Scientist: The target is a DUF1413 domain-containing protein from Bacillota: MIITSETSLSDLFEIAIKATKDLSPNEEFIVKDLFRGFEWNRIPKGNRTKLGSQFFTYVNSNKCENIIALGKTAQNQQRYKSTI

The starting antibody Fv, numbered sequentially along each chain, is: VH: QITLKESGPTLVKPTQTLTLTCSFSGFSLSTSSMGVGWIRQPPGKALEWLALIYDDDEKDHTTSLKTRLTISKDTSKNQVVLTMTNMDPVDTATYYCARINTGDDFSSFAYDIWGQGTTVTVSS VL: ELVLTQPPSVSAAPGQKVTISCSGSSSNIDLYLLSWYQQLPGTAPKLLIYDNNKRASGIPDRFSGSKSGTSATLGITGLQTGDEADYYCGTYDFIHDENVFGGGTELTVL

A model of the two together, with the target as the first chain:
């Protein structure tokens, strides 16, 4: 799927979840890292915010057992770690 | 100190267009990750969310009123404007503007500072 | 369509504890960030709780939030007559891109 400024939040969330399958054990990341840089730049800021919040609730839900939330970066971005 | 204040007409006639202005101070929509939303409350009833505008000019509108609502901002004046077309007596309510903190990759989507509200009566 | 349901009213005596529930119509609330607002008579709403359980600045620790399974809960201990207000839960619906408020709960302190 080609990411554009029109790509839906649900599609972006599915892309993010799929990308987490390629993480190595103990790899740390922020949601931006789940996308190529040019893809991330195409996403409107409001949708980046919504995607990040949705991903956070997913990670902290009982449906996600292989990722934990960490603290934030100096730029106030939410950090995560793959546990497997 | 962060403040928001609603202004506009207190009485409109049915079918008229309502224009409300939210004037705020203590933050900026050009230099911070903030948004401003509009929430209304009919007399004796629950809060009803209407619209939100982000610092990057992205907008969300409640589905039921989307065709009647326009939200815009003037970042140089620290103002957000809500326009609602085809007013009806059921739109009589107190209208609030409120601030939401948005980040690059996270928001609580919680309104942390509210204006005092402005009451709009729609009657013939 | 997401609907947040609250009891219409609750009451308790000064010094007691009350809880106010907030449940989603058709969704697992594990996937929501819940907020709570207090609206004193004749005033604008005030944020009490965000991110399910975090207190807003200046909110005393006798106000608490929690979320489990099918519902979220606002707890108020050491109830005071000044706590008489309407209380609203709120969240963001990522499917429809809109904020949603509950129907509100009127707290009476007897």
């Amino acid at each position: 799927m080609i990411i554009t400024s029109e790509t839906s939040l649900s599609d972006l969330f599915e892309i993010a979840i799929k990308a987490t399958k390629d993480l190595s054990p103990n790899e740390e990341f922020i949601v931006k890292d789940l996308f190529r840089g040019f893809e991330w730049n195409r996403i409107p800021k409001g949708n980046r915010t919504k995607l990040g919040s949705q991903f956070f609730t997913y990670v902290n839900s009982n449906k996600c057992e292989n990722i934990i939330a960490l603290g934030k970066t100096a730029q106030n971005q939410q950090r995560y770690k793959s546990t497997i | 100190q962060i403040t928001l204040k609603e202004s506009g007409p207190t009485l409109v006639k049915p079918t008229q267009t309502l224009t409300l202005t939210c004037s705020f101070s203590g933050f900026s929509l050009s230099t911070s990750s903030m948004g401003v939303g509009w929430i209304r409350q009919p007399p004796g009833k629950a809060l009803e969310w209407l619209a939100l505008i982000y610092d990057d000019d992205e907008k969300d509108h409640t589905t039921s009123l989307k065709t009647r609502l326009t939200i815009s901002k003037d970042t140089s004046k620290n103002q957000v404007v809500l326009t609602m077309t085809n007013m009806d007596p059921v739109d009589t309510a107190t209208y609030y503007c409120a601030r939401i903190n948005t980040g690059d990759d996270f928001s609580s989507f919680a309104y942390d500072i509210w204006g005092q509200g402005t009451t709009v009566t729609v009657s013939s | 369509e997401l609907v947040l349901t609250q009891p219409p009213s609750v009451s308790a005596a000064p010094g007691q504890k009350v809880t106010i529930s907030c449940s989603g119509s058709s969704s697992n609330i594990d996937l929501y960030l819940l907020s709570w607002y207090q609206q004193l008579p004749g005033t604008a709403p005030k944020l009490l709780i965000y991110d399910n359980n975090k207190r807003a600045s200046g909110i005393p620790d006798r106000f608490s939030g929690s979320k489990s399974g099918t519902s979220a809960t606002l707890g108020i201990t050491g109830l005071q007559t000044g706590d008489e207000a309407d209380y609203y839960c709120g969240t963001y619906d990522f499917i429809h891109d809109e904020n949603v408020f509950g129907g509100g709960t009127e707290l009476t302190v007897l």

Colleague: Every structure and binding outcome here comes from computation rather than experiment.

Scientist: Is heavy F109Q with light D30T harmful or helpful to the complex?

Colleague: Very harmful, by prediction. Heavy F109 in CDR-H3 rests against target K50, while light D30 in CDR-L1 only grazes target T57 and S61. The variant has no reliable pose. Making heavy 109 polar may be the cause, but neither substitution is isolated.

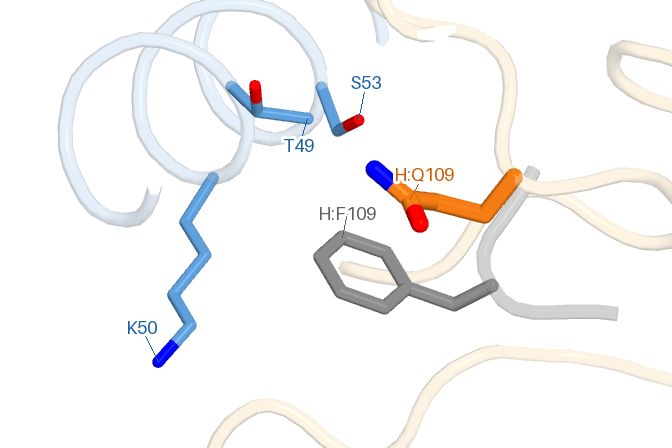
Heavy F109Q, with the old side chain gray, the new one orange, and target T49, K50 and S53 blue. Here and below, any dashes link polar atoms that lie close in one sampled model; the text goes by what most predictions agree on, which may be fewer bonds.

Scientist: True or false: heavy T102R with heavy F106T strengthens binding.

Colleague: False; predicted binding gets weaker. In CDR-H3, T102 brushes target T49, and F106 lies against target S53 and F56. The new arrangement is uncertain, but losing a ring or adding positive charge near this basic surface could each hurt.

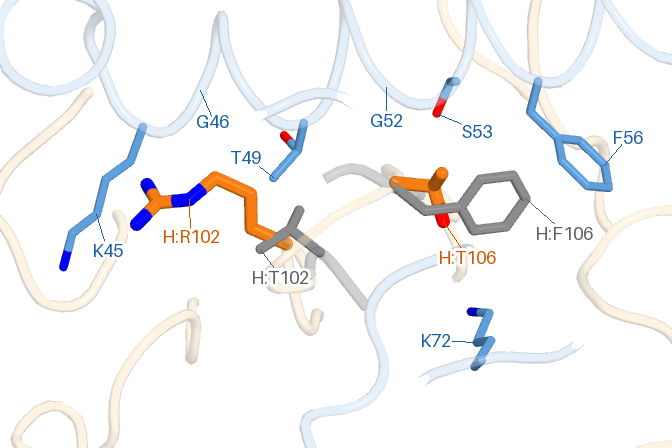
Heavy T102R and F106T with target K45, G46, T49, S53 and F56.

Scientist: Does heavy S108R favour or disfavour binding?

Colleague: It strongly disfavours predicted binding. This CDR-H3 serine has no consistent target contact and the variant cannot be placed confidently, so contacts don't explain the loss.

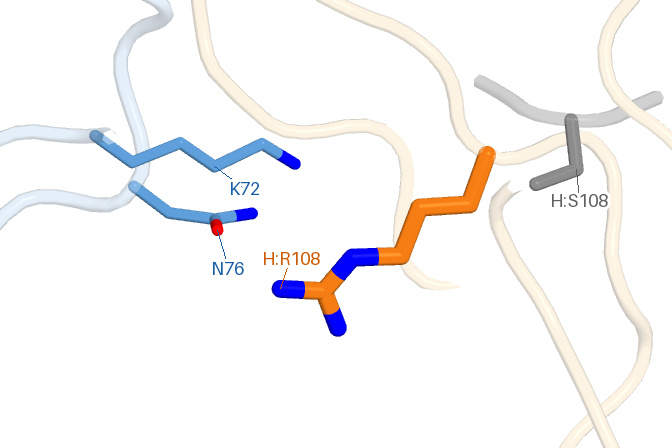
Heavy S108R with target K72 and N76.

Scientist: Is heavy D60E with heavy S107P harmful or helpful?

Colleague: Helpful in the model, and this variant becomes the incumbent. Heavy E60 in CDR-H2 keeps the salt bridge to target K50 with a longer side chain. Heavy P107 trades a backbone hydrogen bond to target S53 for faint contact with target T49, G52 and S53. Light Y32 gains packing against target L9 and K50, while heavy S33 loses its hydrogen bond to target K45. Better reach or a stiffer CDR-H3 might be responsible.

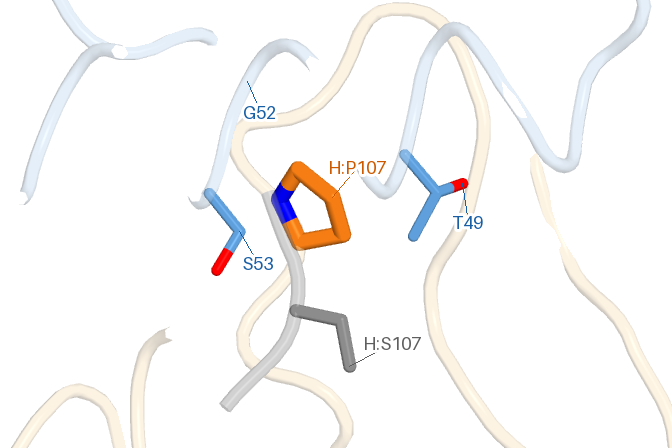
Heavy S107P with target T49, G52 and S53.

Scientist: True or false: light Y32I strengthens the new incumbent's binding.

Colleague: False; computed binding gets much weaker. This CDR-L1 tyrosine sits against target L9, K50 and Q54, and isoleucine yields no dependable pose. A branched side chain probably cannot replace the flat ring.

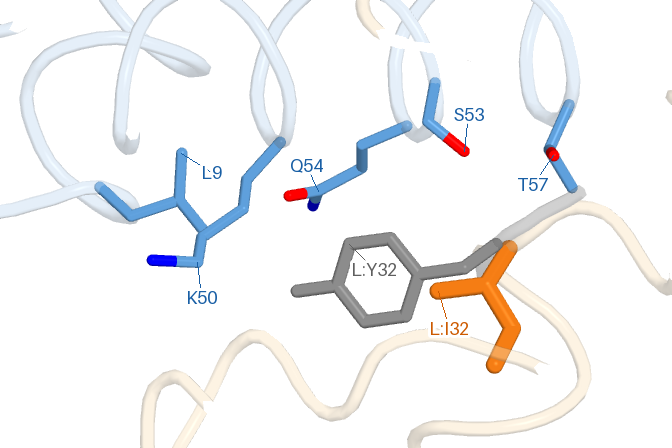
Light Y32I, laid onto the earlier pose, with target L9, K50 and Q54.

Scientist: Comment on whether heavy Y54K with heavy D56S favours binding.

Colleague: It is predicted to disfavour binding greatly. In CDR-H2, Y54 contacts target K45 and G46, while D56 leans on target K45 and hydrogen-bonds to its backbone. The new contacts are unresolved. Adding a lysine and removing an acid beside a target lysine plausibly spoils the charge match.

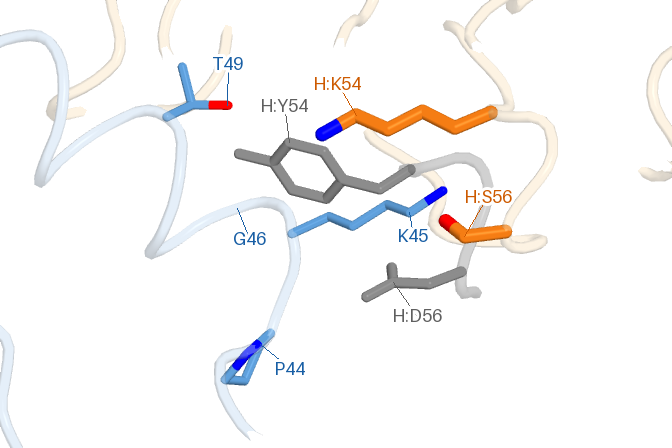
Heavy Y54K and D56S with target P44, K45, G46 and T49.

Scientist: Is light Y32K harmful or helpful?

Colleague: Very harmful in the prediction, with no trustworthy pose. Lysine gives up the ring that covers target L9, K50 and Q54, and its charge may also repel that K50.

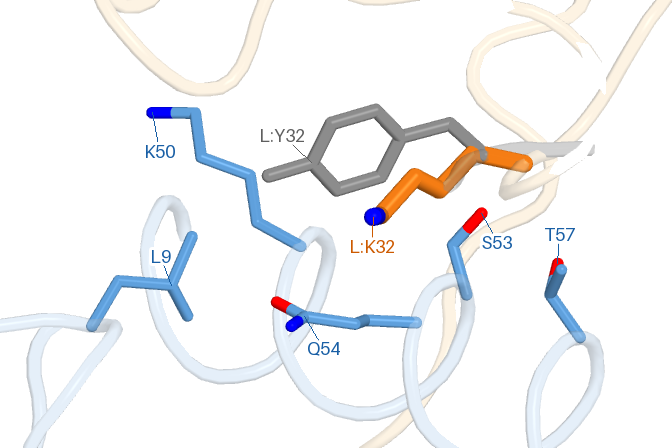
Light Y32K, laid onto the earlier pose, with target L9, K50 and Q54.

Scientist: True or false: heavy F109L with light D97K strengthens binding.

Colleague: False; modelled binding falls sharply. Heavy F109 meets target T49, K50 and S53, and light D97 in CDR-L3 just reaches that same lysine. The variant's placement is uncertain. Reversing a charge near target K50 is a reasonable suspect, though this pair cannot establish it.

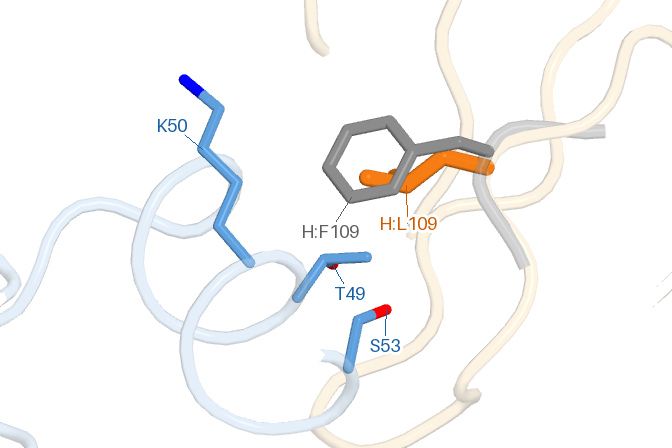
Heavy F109L with target T49, K50 and S53.

Scientist: Does light Y32R with light Y92E favour or disfavour binding?

Colleague: It heavily disfavours computed binding. Light Y32 and Y92, the latter in CDR-L3, both press against target K50. No convincing pose emerges with charged replacements, which suggests that offering this lysine another acid does not make up for the lost rings.

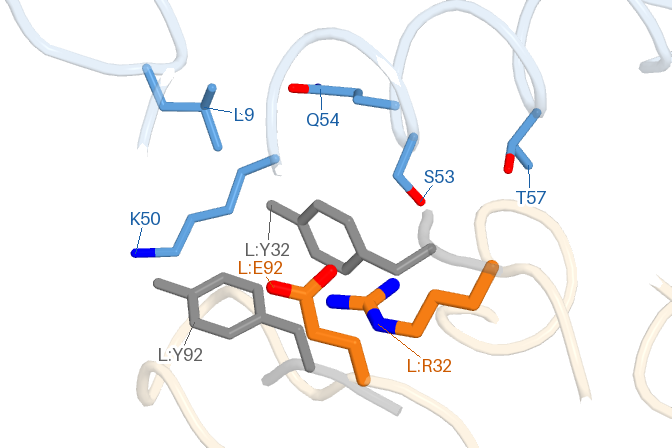
Light Y32R and Y92E with target L9, K50 and Q54.

Scientist: Is light Y32F harmful or helpful?

Colleague: Helpful, by prediction, so it joins the incumbent. Phenylalanine keeps the packing against target L9, K50 and Q54 and drops only the hydroxyl. The unchanged contacts don't explain the gain, though a less polar ring may better suit the leucine and the lysine's hydrocarbon stem.

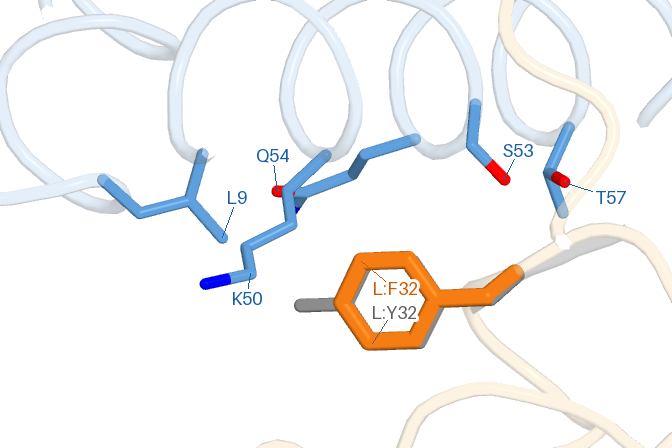
Light Y32F with target L9, K50 and Q54.

Scientist: True or false: heavy S33D strengthens binding.

Colleague: False; predicted binding is essentially unchanged, and the incumbent stays. In CDR-H1, aspartate turns a glancing contact with target K45 into a salt bridge, and heavy P107 gains packing against target F56. The cost of stripping water from the charges may cancel the benefit.

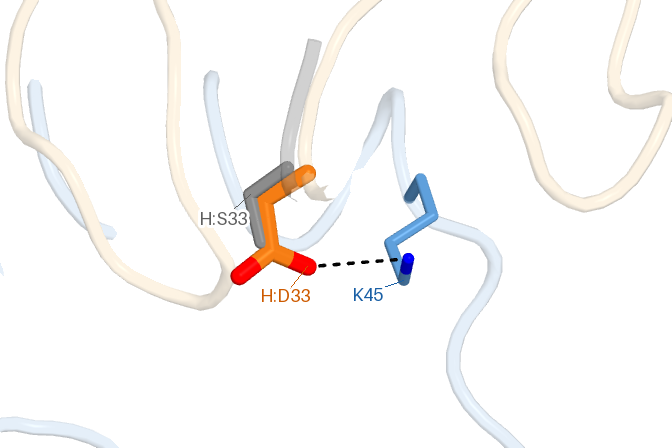
Heavy S33D with target K45.

Scientist: Comment on whether heavy Y111F favours or disfavours binding.

Colleague: It does neither in the model, and is not kept. Neither ring at this CDR-H3 position contacts the target consistently. Elsewhere, a salt bridge that light D97 makes to target K50 in the incumbent disappears without evident cost.

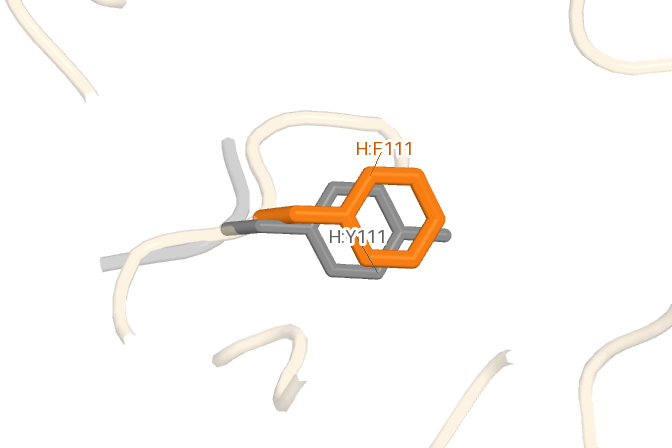
Heavy Y111F, with no target residue close enough to draw.

Scientist: Is heavy E60Q with light L33F harmful or helpful?

Colleague: Very harmful to predicted binding. Neutral heavy Q60 only skims target K50, where glutamate forms a salt bridge. Light F33 in CDR-L1 retains leucine's backbone hydrogen bond to target S53 and its packing against target S53 and F56, but light F32 loses its hold on target Q54. The missing charge is a likely cause, although the bulkier neighbour could contribute.

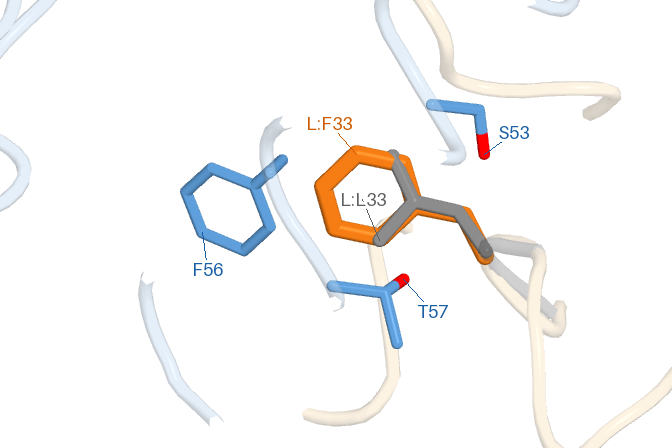
Light L33F with target S53, F56 and T57.

Scientist: True or false: heavy S33F with light F32W strengthens binding.

Colleague: False; binding is expected to be far weaker. Heavy S33 grazes target K45, and light F32 fits against target L9, K50 and Q54. Both substitutions add bulk, so crowding is possible, but there is no reliable pose to show where.

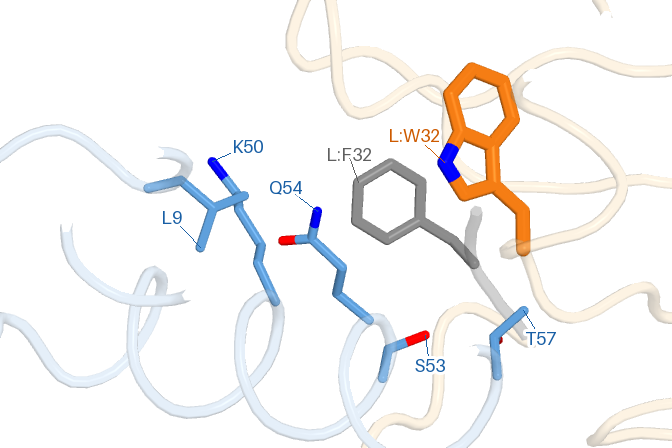
Light F32W with target L9, K50 and Q54.

Scientist: Does light F32L with light Y92F favour or disfavour binding?

Colleague: It strongly disfavours modelled binding. Both original rings contact target K50, and the variant's contacts are uncertain. Given the isoleucine and lysine results, losing the ring at light 32 seems the likelier cause.

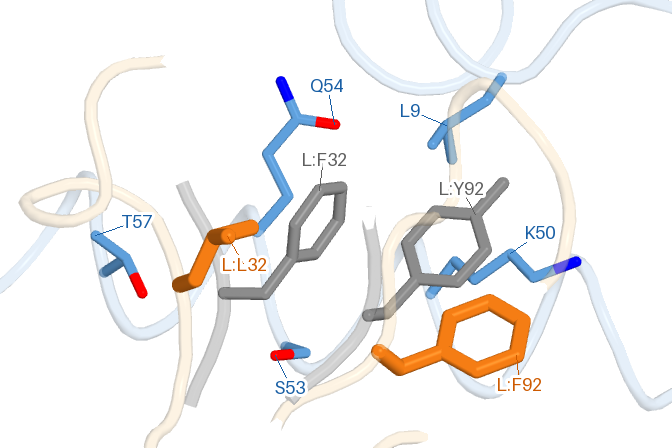
Light F32L and Y92F, laid onto the earlier pose, with target L9, K50 and Q54.

Scientist: Is heavy F109L with light L31N harmful or helpful?

Colleague: Helpful in the prediction, and both enter the incumbent. Heavy L109 still lies against target T49 and S53, though no longer K50. Light N31 in CDR-L1 preserves the backbone hydrogen bond to target T57, and heavy D55 gains packing against target K45. Neither substitution can claim the gain alone, but leucine's acceptance here points to light D97K as the trouble in the earlier pairing.

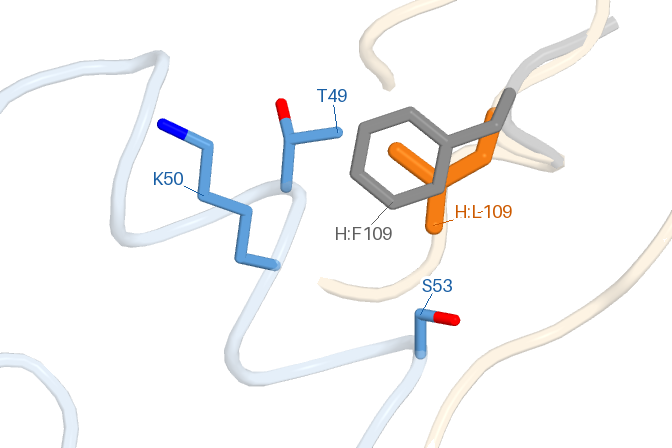
Heavy F109L with target T49, K50 and S53.

Scientist: True or false: heavy F106Y with light Y92F strengthens binding.

Colleague: False; computed binding is about the same, so neither is kept. Heavy Y106 keeps target K72 but exchanges target G52, S53 and Q78 for N76. Light F92 still rests on target K50. Light N31 gains a hydrogen bond to target Q54, while light D97 loses its salt bridge to target K50. These shifts may offset one another.

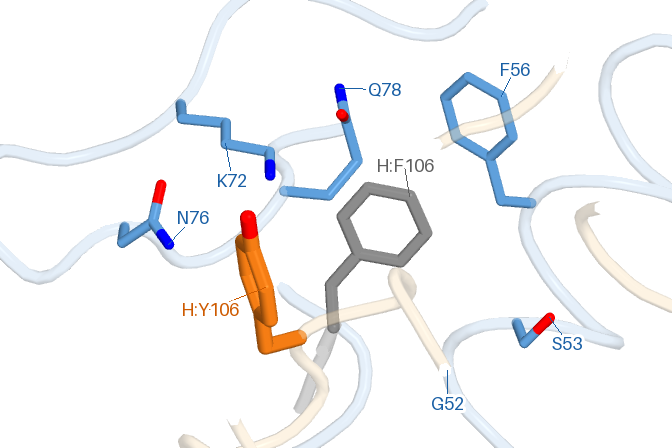
Heavy F106Y with target G52, S53, K72, N76 and Q78.

Scientist: Which design is best overall?

Colleague: The incumbent carrying heavy D60E, S107P and F109L with light L31N and Y32F. It is predicted to bind far better than the start, with a confidently modelled interface. Its sequence is: VH: QITLKESGPTLVKPTQTLTLTCSFSGFSLSTSSMGVGWIRQPPGKALEWLALIYDDDEKEHTTSLKTRLTISKDTSKNQVVLTMTNMDPVDTATYYCARINTGDDFPSLAYDIWGQGTTVTVSS VL: ELVLTQPPSVSAAPGQKVTISCSGSSSNIDNFLLSWYQQLPGTAPKLLIYDNNKRASGIPDRFSGSKSGTSATLGITGLQTGDEADYYCGTYDFIHDENVFGGGTELTVL

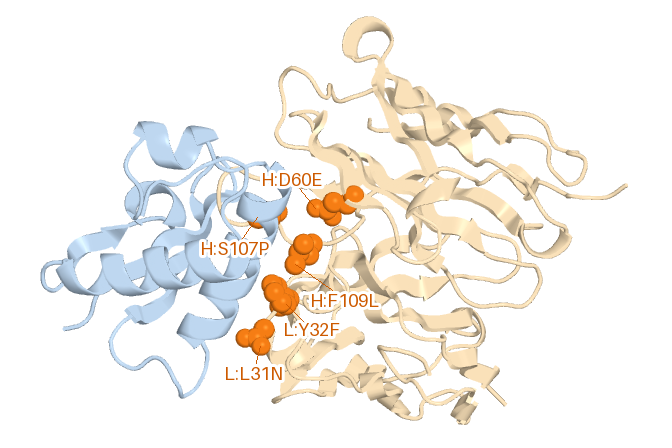
The final complex, with the target pale blue, the binder pale orange, and side chains that differ from the start as orange spheres.

Scientist: What does this target want from a binder?

Colleague: The predictions favour rings and acids around target K50: phenylalanine at light 32, an aromatic at light 92 and glutamate at heavy 60. Light D97 also pairs with that lysine, though its bridge appears dispensable. Light 32 has the firmest evidence, because single substitutions isolate it.

Around target K45, they favour keeping heavy Y54, D55 and D56. Around target S53, they favour hydrophobic side chains at heavy 109 and light 33 and a ring at heavy 106, followed by proline, while light N31 holds target T57 through its backbone. Heavy D104 pairs with target K32 and R48, and light D51 with target K72, although neither is varied.

The predictions argue against losing the ring at light 32 or placing arginine at heavy 108. Less certainly, since the substitutions come in pairs, they discourage removing acids or adding positive charge near target K45 and K50, enlarging light 32, or making heavy 109 polar. An extra salt bridge alone need not improve predicted binding.